# Side-chain changes in a minibinder against a GGDEF domain-containing protein

The target is a GGDEF domain-containing protein from Pseudomonadota.

Target sequence: MSQATIELCEKFLYTLEWLLAVTKRYTSQVHFGLVHINFSNPRLLGDTYGAQEATHKLDQILINLQAAFRKTDLVARDGVDFWVLVPFTPTDEILADKIREIIAIASQSSLEIVERDISIFSLPFCVPELNQDYTAAEFLAYLKKNHVRLASHKIVLPPVTS

Starting binder: QKEERFDADDILSLFRMAINFLRRNGLYDDDDDDETEITSLISENDDNEEDIIEAAIEAFQKRIDYQFERRRRRRQ

Predicted starting complex, target first:
């Protein structure tokens, strides 16, 4: 993993941790969205394309996401997981349609052999157990484990086999 | 009226939280006051509250980039 990619992930986590703290203090005033995109079945990607080519294809997803969002929005990749942070942005059907379209188009002819599972989270949550002092990384892990319960929007793009 | 809840003191408070956060993670040196940079961005963006908030996020992210660059130079 390149140094620039590592620093992008660090920047993402620092910005998220700051926003988590800010929304505790300014709960009614500060909102942000988190988007999680998972490419299911990384083994099939590796078996089909080889590890290096699969990684290059996933890096192109990262580039497409970065190009589609504002300068202040952040995108990070962790293997087959992608995260988009949209500070001070409502999570609505417009954002959901945007993510679905980006992933569907960018997956065409190669990455669409696997399922893509998209979860959109509207922050802050009102649930008290989510007000614990998580690091940003712990918070993202919690969202991944609980995405069905916690996501405000779910989109599943099934594999295409034709 | 209540939609315009972020004044200059609120913006400075957001960035004090950011500075404390960077310090906790070892990414803050005792150099010039970051509040001066933030205050300049606020004065340059006397548009609506949303533009000020966006400028504040950008300044925070630029500060992280700056600290990463300094970290790379010191650690080599």
């Amino acid at each position: 993993m390149s140094q620039a990619t590592i620093e992008l992930c660090e920047k993402f986590l620092y910005t998220l941790e700051w926003l988590l703290a800010v929304t505790k203090r300014y709960t009614s005033q500060v909102h942000f969205g988190l988007v999680h995109i998972n490419f299911s079945n990384p083994r099939l990607l590796g078996d089909t394309y080889g590890a290096q080519e699969a990684t290059h294809k996933l890096d192109q997803i990262l580039i497409n996401l970065q190009a589609a969002f504002r300068k202040t929005d952040l995108v990070a990749r962790d293997g087959v997981d992608f995260w988009v942070l949209v500070p001070f942005t409502p999570t609505d059907e417009i954002l959901a349609d945007k993510i679905r379209e980006i992933i569907a188009i960018a997956s065409q002819s190669s990455l669409e052999i696997v399922e893509r599972d998209i979860s959109i989270f509207s922050l802050p949550f009102c649930v008290p157990e989510l007000n614990q002092d998580y690091t940003a990384a712990e918070f993202l892990a919690y969202l991944k484990k609980n995405h069905v319960r916690l996501a405000s929007h779910k989109i599943v793009l099934p594999p295409v086999t034709s | 009226q209540k939609e315009e809840r972020f004044d200059a003191d609120d913006i400075l408070s957001l960035f004090r939280m950011a500075i404390n956060f960077l310090r906790r993670n070892g990414l803050y040196d005792d150099d010039d006051d970051d509040e001066t940079e933030i205050t300049s961005l606020i004065s340059e963006n006397d548009d609506n509250e949303e533009d000020i908030i966006e400028a504040a996020i950008e300044a925070f992210q630029k500060r992280i980039d700056y600290q990463f660059e300094r970290r790379r130079r010191r650690r080599q």

All structures and binding effects described here are computed predictions, not experimental findings.

## L14V

Under L14V, predicted binding is essentially unaffected. Leu14, in the binder's first helix, lies against target Val22 and Tyr26 and makes a backbone hydrogen bond to Trp18. Valine preserves these interactions and also packs against Trp18, so either aliphatic residue seems adequate. The starting design remains the parent.

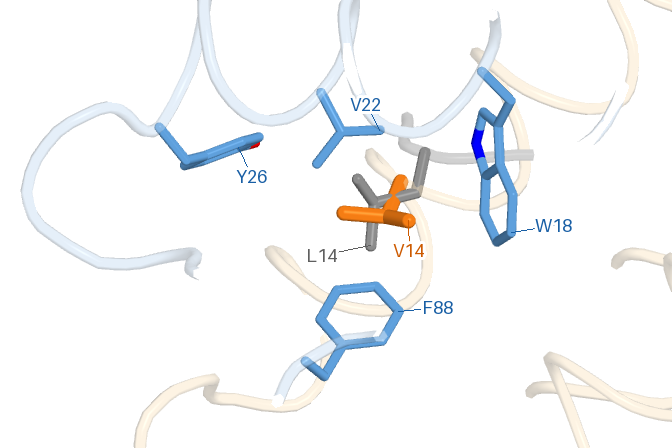
L14V beside target Trp18, Val22, Tyr26 and Phe88, with the old side chain gray, the new one orange and target residues blue. Each close-up shows one of several predicted models, with close polar atoms joined by dashes; some don't hold up in repeat predictions, and the text doesn't count them.

## E3R

If we introduce E3R, we see steady predicted binding. Glu3, in the binder's N-terminal loop, has no persistent target contact. Arginine reaches target Gln29 and hydrogen-bonds to its backbone, but a bond from a possibly mobile segment may be worth little. The change is not kept.

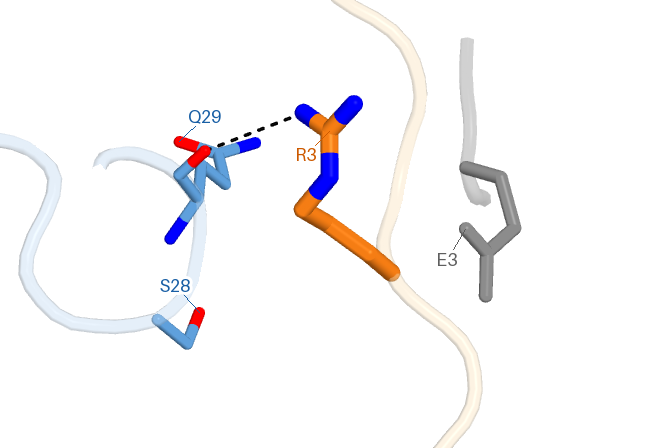
E3R near target Ser28 and Gln29, with the old binder superimposed on the new pose.

## F6Q and A18S

Following F6Q and A18S, the binder is expected to bind far less tightly, and no reliable pose emerges. In the parent, loop residue Phe6 covers target Tyr26, Gln29 and Val30, while first-helix Ala18 rests on Trp18. Both replacements put polar groups at nonpolar contacts, and either could be responsible. The pair is discarded.

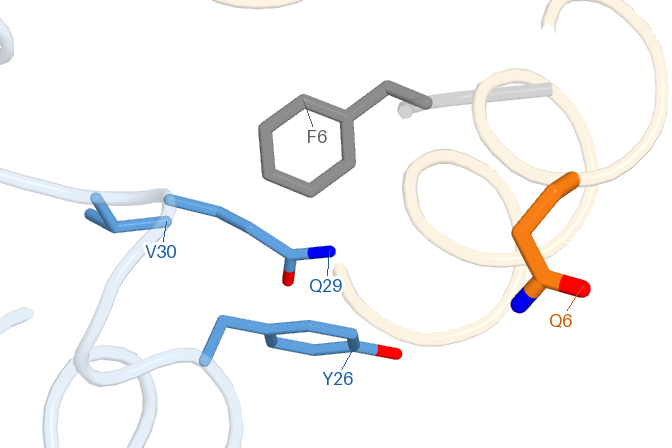
F6Q with target Tyr26, Gln29 and Val30, the variant overlaid on the earlier design's pose.

## S13D

Under S13D, predicted binding is better. Ser13, in the binder's first helix, hydrogen-bonds to target Arg25. Aspartate turns this into a salt bridge and adds a hydrogen bond to Tyr26, plausibly because a carboxylate complements both the positive guanidinium and the phenolic hydroxyl. This variant becomes the parent.

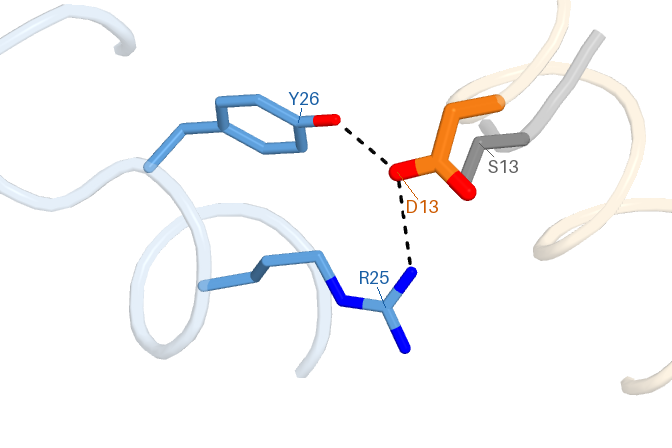
S13D with target Arg25 and Tyr26.

## A18N and Q61E

If we introduce A18N and Q61E, the model gives much looser binding and no dependable pose. Asparagine brings a larger, polar group to the binder's contact with target Trp18. Third-helix Gln61 normally lies against target Lys11, Thr72 and Leu74 and hydrogen-bonds to the Thr72 backbone. Glutamate lacks its donor group and may bury a charge. The two effects cannot be separated, and neither change is kept.

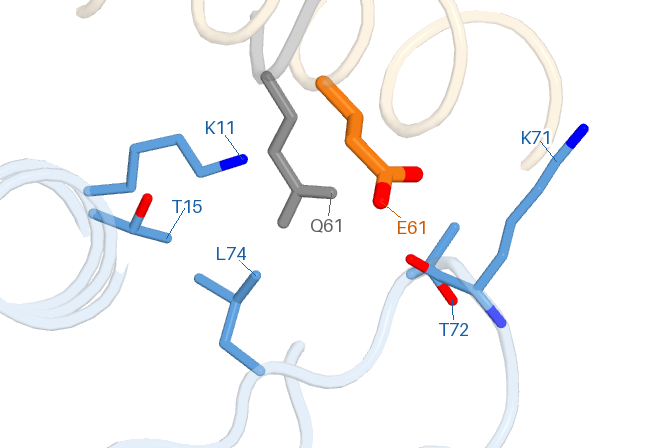
Q61E among target Lys11, Thr15, Lys71, Thr72 and Leu74.

## Q61S and D65F

Following Q61S and D65F, the binder is predicted to hold the target far less tightly, without a trustworthy pose. Serine may be too short to reproduce the contacts of Gln61, and phenylalanine cannot replace the salt bridge from third-helix Asp65 to target Lys11. Either loss could matter, and the parent stands.

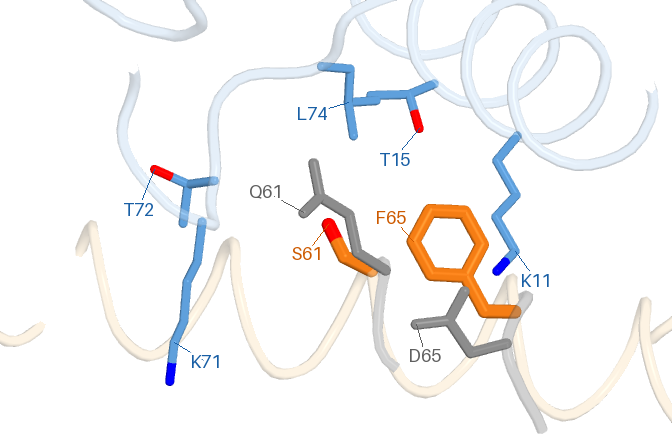
Q61S and D65F with target Lys11, Thr15, Lys71, Thr72 and Leu74.

## E58S and R71Y

Under E58S and R71Y, predicted binding is far worse, and the binder cannot be placed with confidence. In the parent's third helix, Glu58 pairs with target Lys71, and Arg71 with target Glu7 and Glu10. Neutral replacements remove charge complementarity at both sites, a likely cost that cannot be assigned to either alone. Both are dropped.

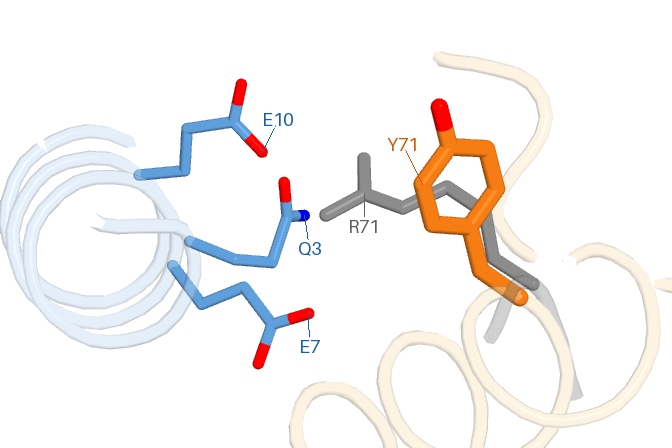
R71Y near target Gln3, Glu7 and Glu10.

## L14Y and M17E

If we introduce L14Y and M17E, predicted binding loosens sharply and the pose becomes uncertain. In the parent's first helix, Leu14 nestles among target Val22, Tyr26 and Phe88, and Met17 lies over Ala21, Val22 and Arg25. Tyrosine may crowd the first site, while glutamate brings charge to the largely nonpolar second. The pair is rejected with the cause unresolved.

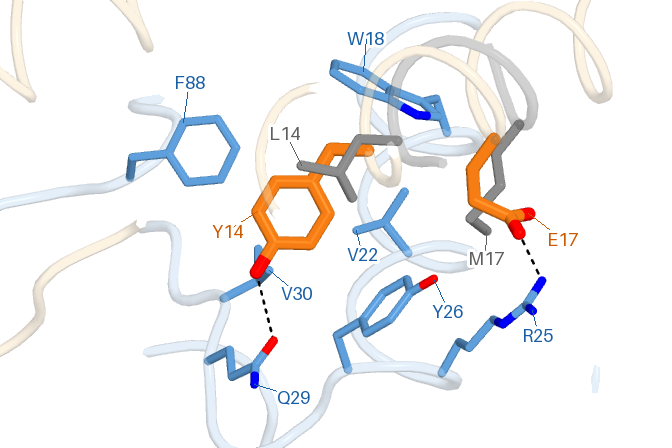
L14Y and M17E with target Trp18, Val22, Arg25, Tyr26, Gln29, Val30 and Phe88.

## E3R with Asp13 in place

Following E3R, the binder should bind about as tightly as its Asp13 parent, according to the model. Where the loop glutamate has no lasting contact, arginine now only grazes target Gln29. The earlier hydrogen bond does not recur, which suggests it is fragile. The parent is unchanged.

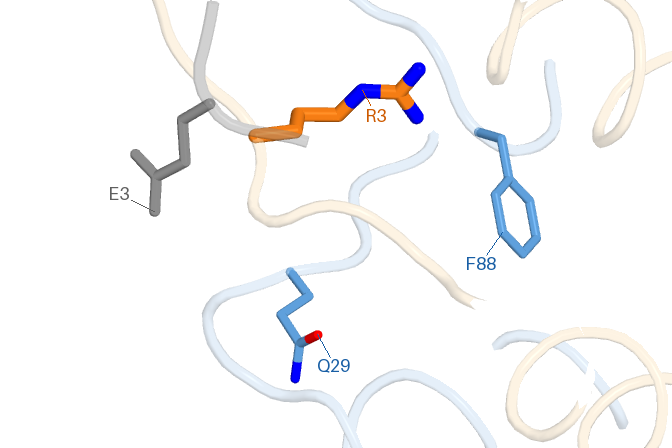
E3R near target Gln29 and Phe88, with the old binder superimposed on the new pose.

## F60V

Under F60V, predicted binding is worse. Phe60, in the binder's third helix, spans target Thr15 and Trp18, whereas valine reaches only Trp18. Elsewhere, binder Phe21 shifts from target Tyr14 toward Trp18 and Ala21, and the salt bridge from binder Glu58 to Lys71 disappears. A new bridge from binder Arg24 to Glu17 apparently cannot offset the smaller side chain and the rearrangement. Phe60 stays.

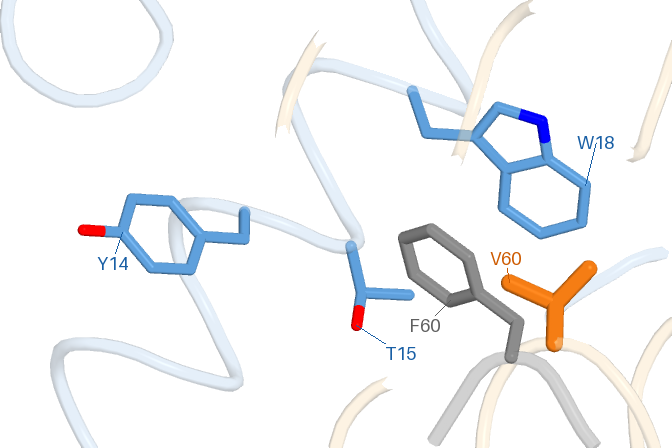
F60V with target Tyr14, Thr15 and Trp18.

## F21L

If we introduce F21L, we see tighter predicted binding. Phe21, in the binder's first helix, contacts target Tyr14 and Glu17. Leucine keeps these partners and adds Trp18, suggesting that a branched aliphatic group fits between the target's aromatic rings better than a flat ring does. This variant becomes the parent.

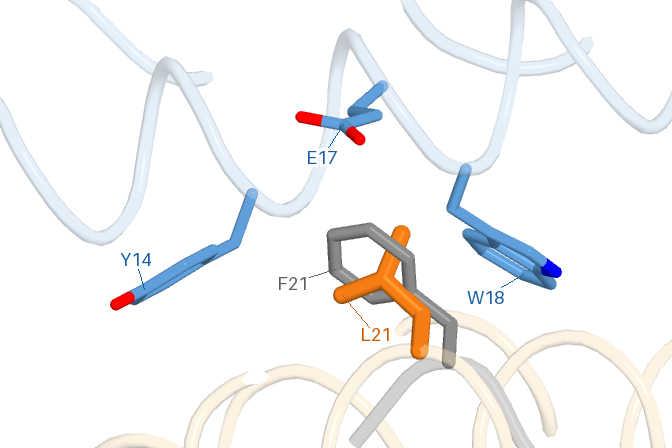
F21L with target Tyr14, Glu17 and Trp18.

## R75Q

Following R75Q, the binder is expected to bind about as tightly as the parent. Arg75, at the end of its third helix, only brushes target Gln3, and glutamine makes no lasting contact. There seems to be little here to lose, and the change is not adopted.

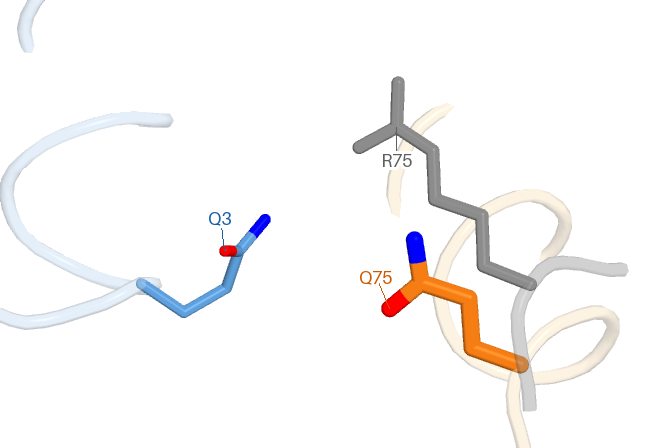
R75Q near target Gln3.

## F15Y

Under F15Y, predicted binding is practically unaffected. Neither ring at this position in the binder's first helix makes a sustained target contact, so the added hydroxyl has no evident partner across the interface. Phe15 is retained.

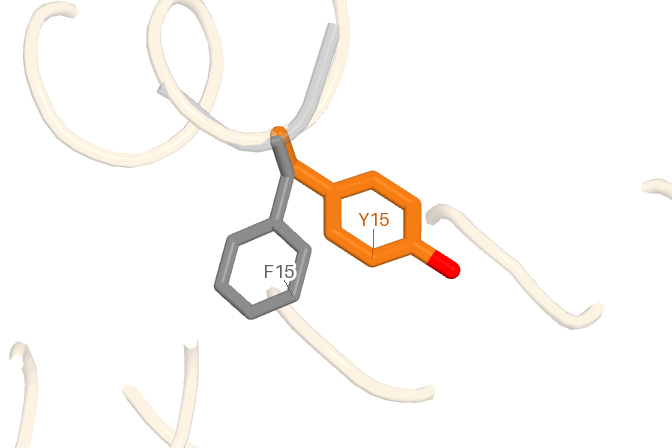
F15Y, with no target residue close enough to be drawn.

## F68Y

If we introduce F68Y, the prediction is looser binding. Phe68, in the binder's third helix, lies across target Glu7, Glu10, Lys11 and Tyr14. Tyrosine gains a hydrogen bond to Glu10 but leaves Lys11 and Tyr14. Binder Arg71 also loses its salt bridges to Glu7 and Glu10, and Arg72 its packing against Glu7. The new bond may come at the expense of these neighbors, and Phe68 stays.

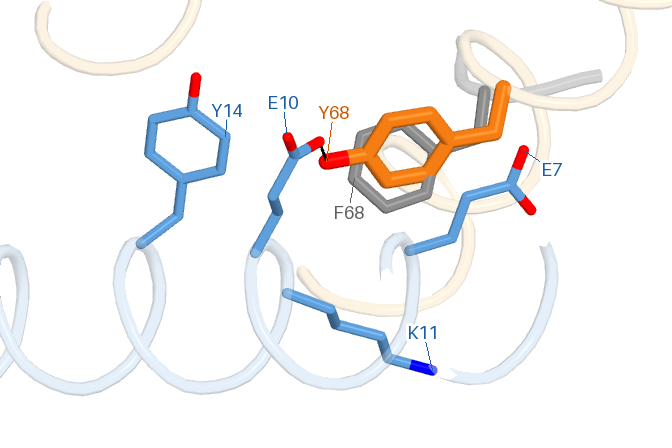
F68Y with target Glu7, Glu10, Lys11 and Tyr14.

## E3R and Q61Y

Following E3R and Q61Y, the binder is predicted to bind more tightly. Loop residue Arg3 only skims target Gln29 and Val30. In the third helix, Tyr61 keeps the glutamine's contacts with Lys11, Thr72 and Leu74, still hydrogen-bonds to the Thr72 backbone, and extends to Thr15. Binder Glu54 gains contact with Thr72, while Ile57 leaves Pro87.

Since E3R alone makes little difference in earlier parents, the likelier source of the gain is tyrosine, which combines a broad packing surface with a hydrogen-bond donor. Both changes pass into the new parent.

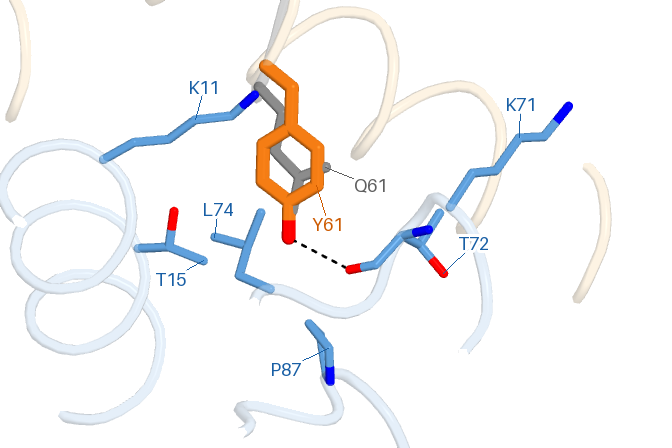
Q61Y among target Lys11, Thr15, Lys71, Thr72, Leu74 and Pro87.

## N25H

Under N25H, predicted binding is about the same. Asn25, in the binder's first helix, touches target Tyr14. Histidine does too, and also contacts and hydrogen-bonds to Glu17, which gains a salt bridge from binder Arg24. These polar additions may merely replace interactions with water. The change is not kept.

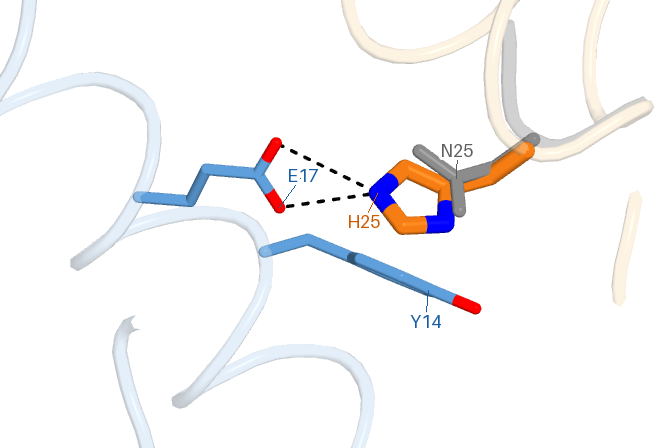
N25H with target Tyr14 and Glu17.

## F68L

If we introduce F68L, predicted binding holds steady. Leucine stays against target Glu7 and Glu10 but gives up Lys11 and Tyr14, and binder Arg71 and Arg72 each lose an interaction with Glu7. Tyrosine shares these losses, so they cannot by themselves explain its poorer result. With leucine, however, Arg71 remains paired with Glu10, which may be the important difference. The parent keeps Phe68.

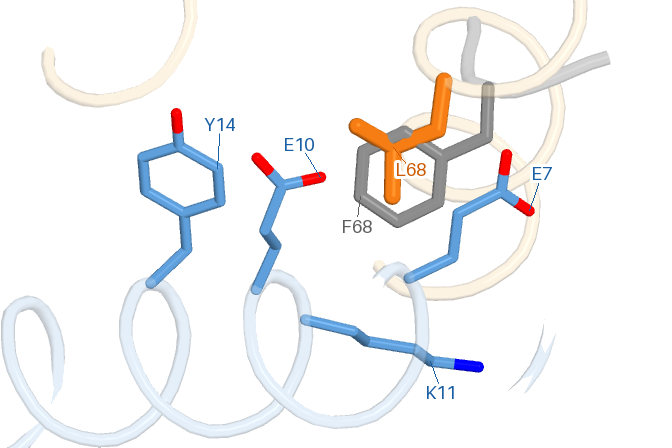
F68L with target Glu7, Glu10, Lys11 and Tyr14.

## R3L and I53M

Following R3L and I53M, the binder is expected to bind much as the parent does. Leu3 loses the loop's faint contacts with target Gln29 and Val30. Third-helix Met53 rests on target Phe88 as isoleucine does, although binder Phe6 slips off that ring. Both positions appear tolerant, though opposing effects could cancel. Neither change is adopted.

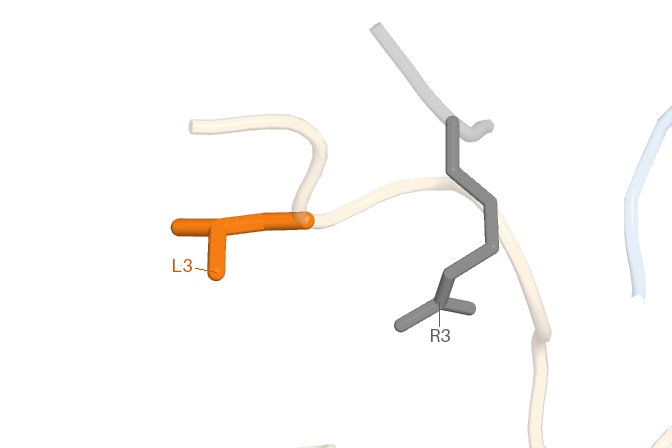
R3L, with the old binder superimposed on the new pose and no target residue near enough to be drawn.

## L21Y

Under L21Y, predicted binding is worse. Tyrosine at this first-helix position retains target Glu17 and Trp18 and reaches Ala21, but loses Tyr14. Leucine contacts both Tyr14 and Trp18, whereas phenylalanine and tyrosine each miss one, which may explain its advantage. Leu21 stays.

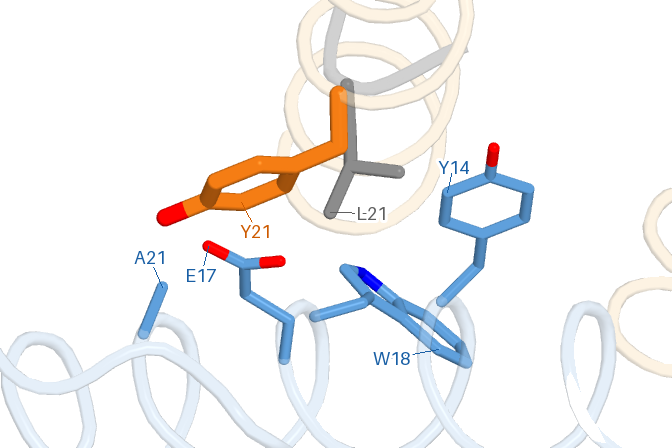
L21Y with target Tyr14, Glu17, Trp18 and Ala21.

## The resulting binder

The best design carries E3R, S13D, F21L and Q61Y. It is predicted to bind far better than the starting design, with a confidently modelled interface.

Final binder: QKRERFDADDILDLFRMAINLLRRNGLYDDDDDDETEITSLISENDDNEEDIIEAAIEAFYKRIDYQFERRRRRRQ

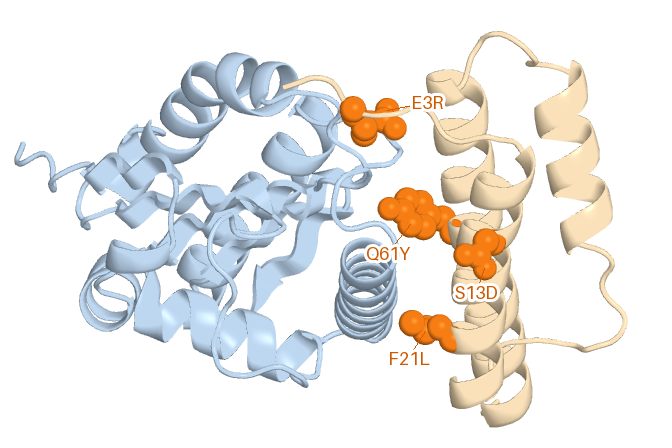
The final complex, with the target pale blue, the binder pale orange and side chains that differ from the start as orange spheres.

## What this target asks of a binder

The predictions favor a nonpolar center around target Tyr14, Trp18, Val22 and Phe88. Binder position 21 does best with leucine, position 60 prefers phenylalanine to valine, and position 14 accepts leucine or valine. Phe6, Met17, Ala18 and Ile57 complete this surface, although their individual contributions are untested. At position 61, tyrosine appears well suited to packing while hydrogen-bonding to the target's Thr72 backbone.

Around this center, the predictions favor complementary charges, most clearly binder Asp13 opposite target Arg25. The best design also pairs Glu58 with target Lys71, Asp65 with Lys11, and Arg71 and Arg72 with the acidic Glu7 and Glu10 patch. Beside that patch, binder position 68 takes phenylalanine or leucine.

The models argue against aromatic residues at binder position 21, tyrosine at 68, and paired changes that make nonpolar contacts polar or remove salt bridges. The changes tried at positions 3, 15, 25 and 75 offer little predicted return, even where they add a hydrogen bond.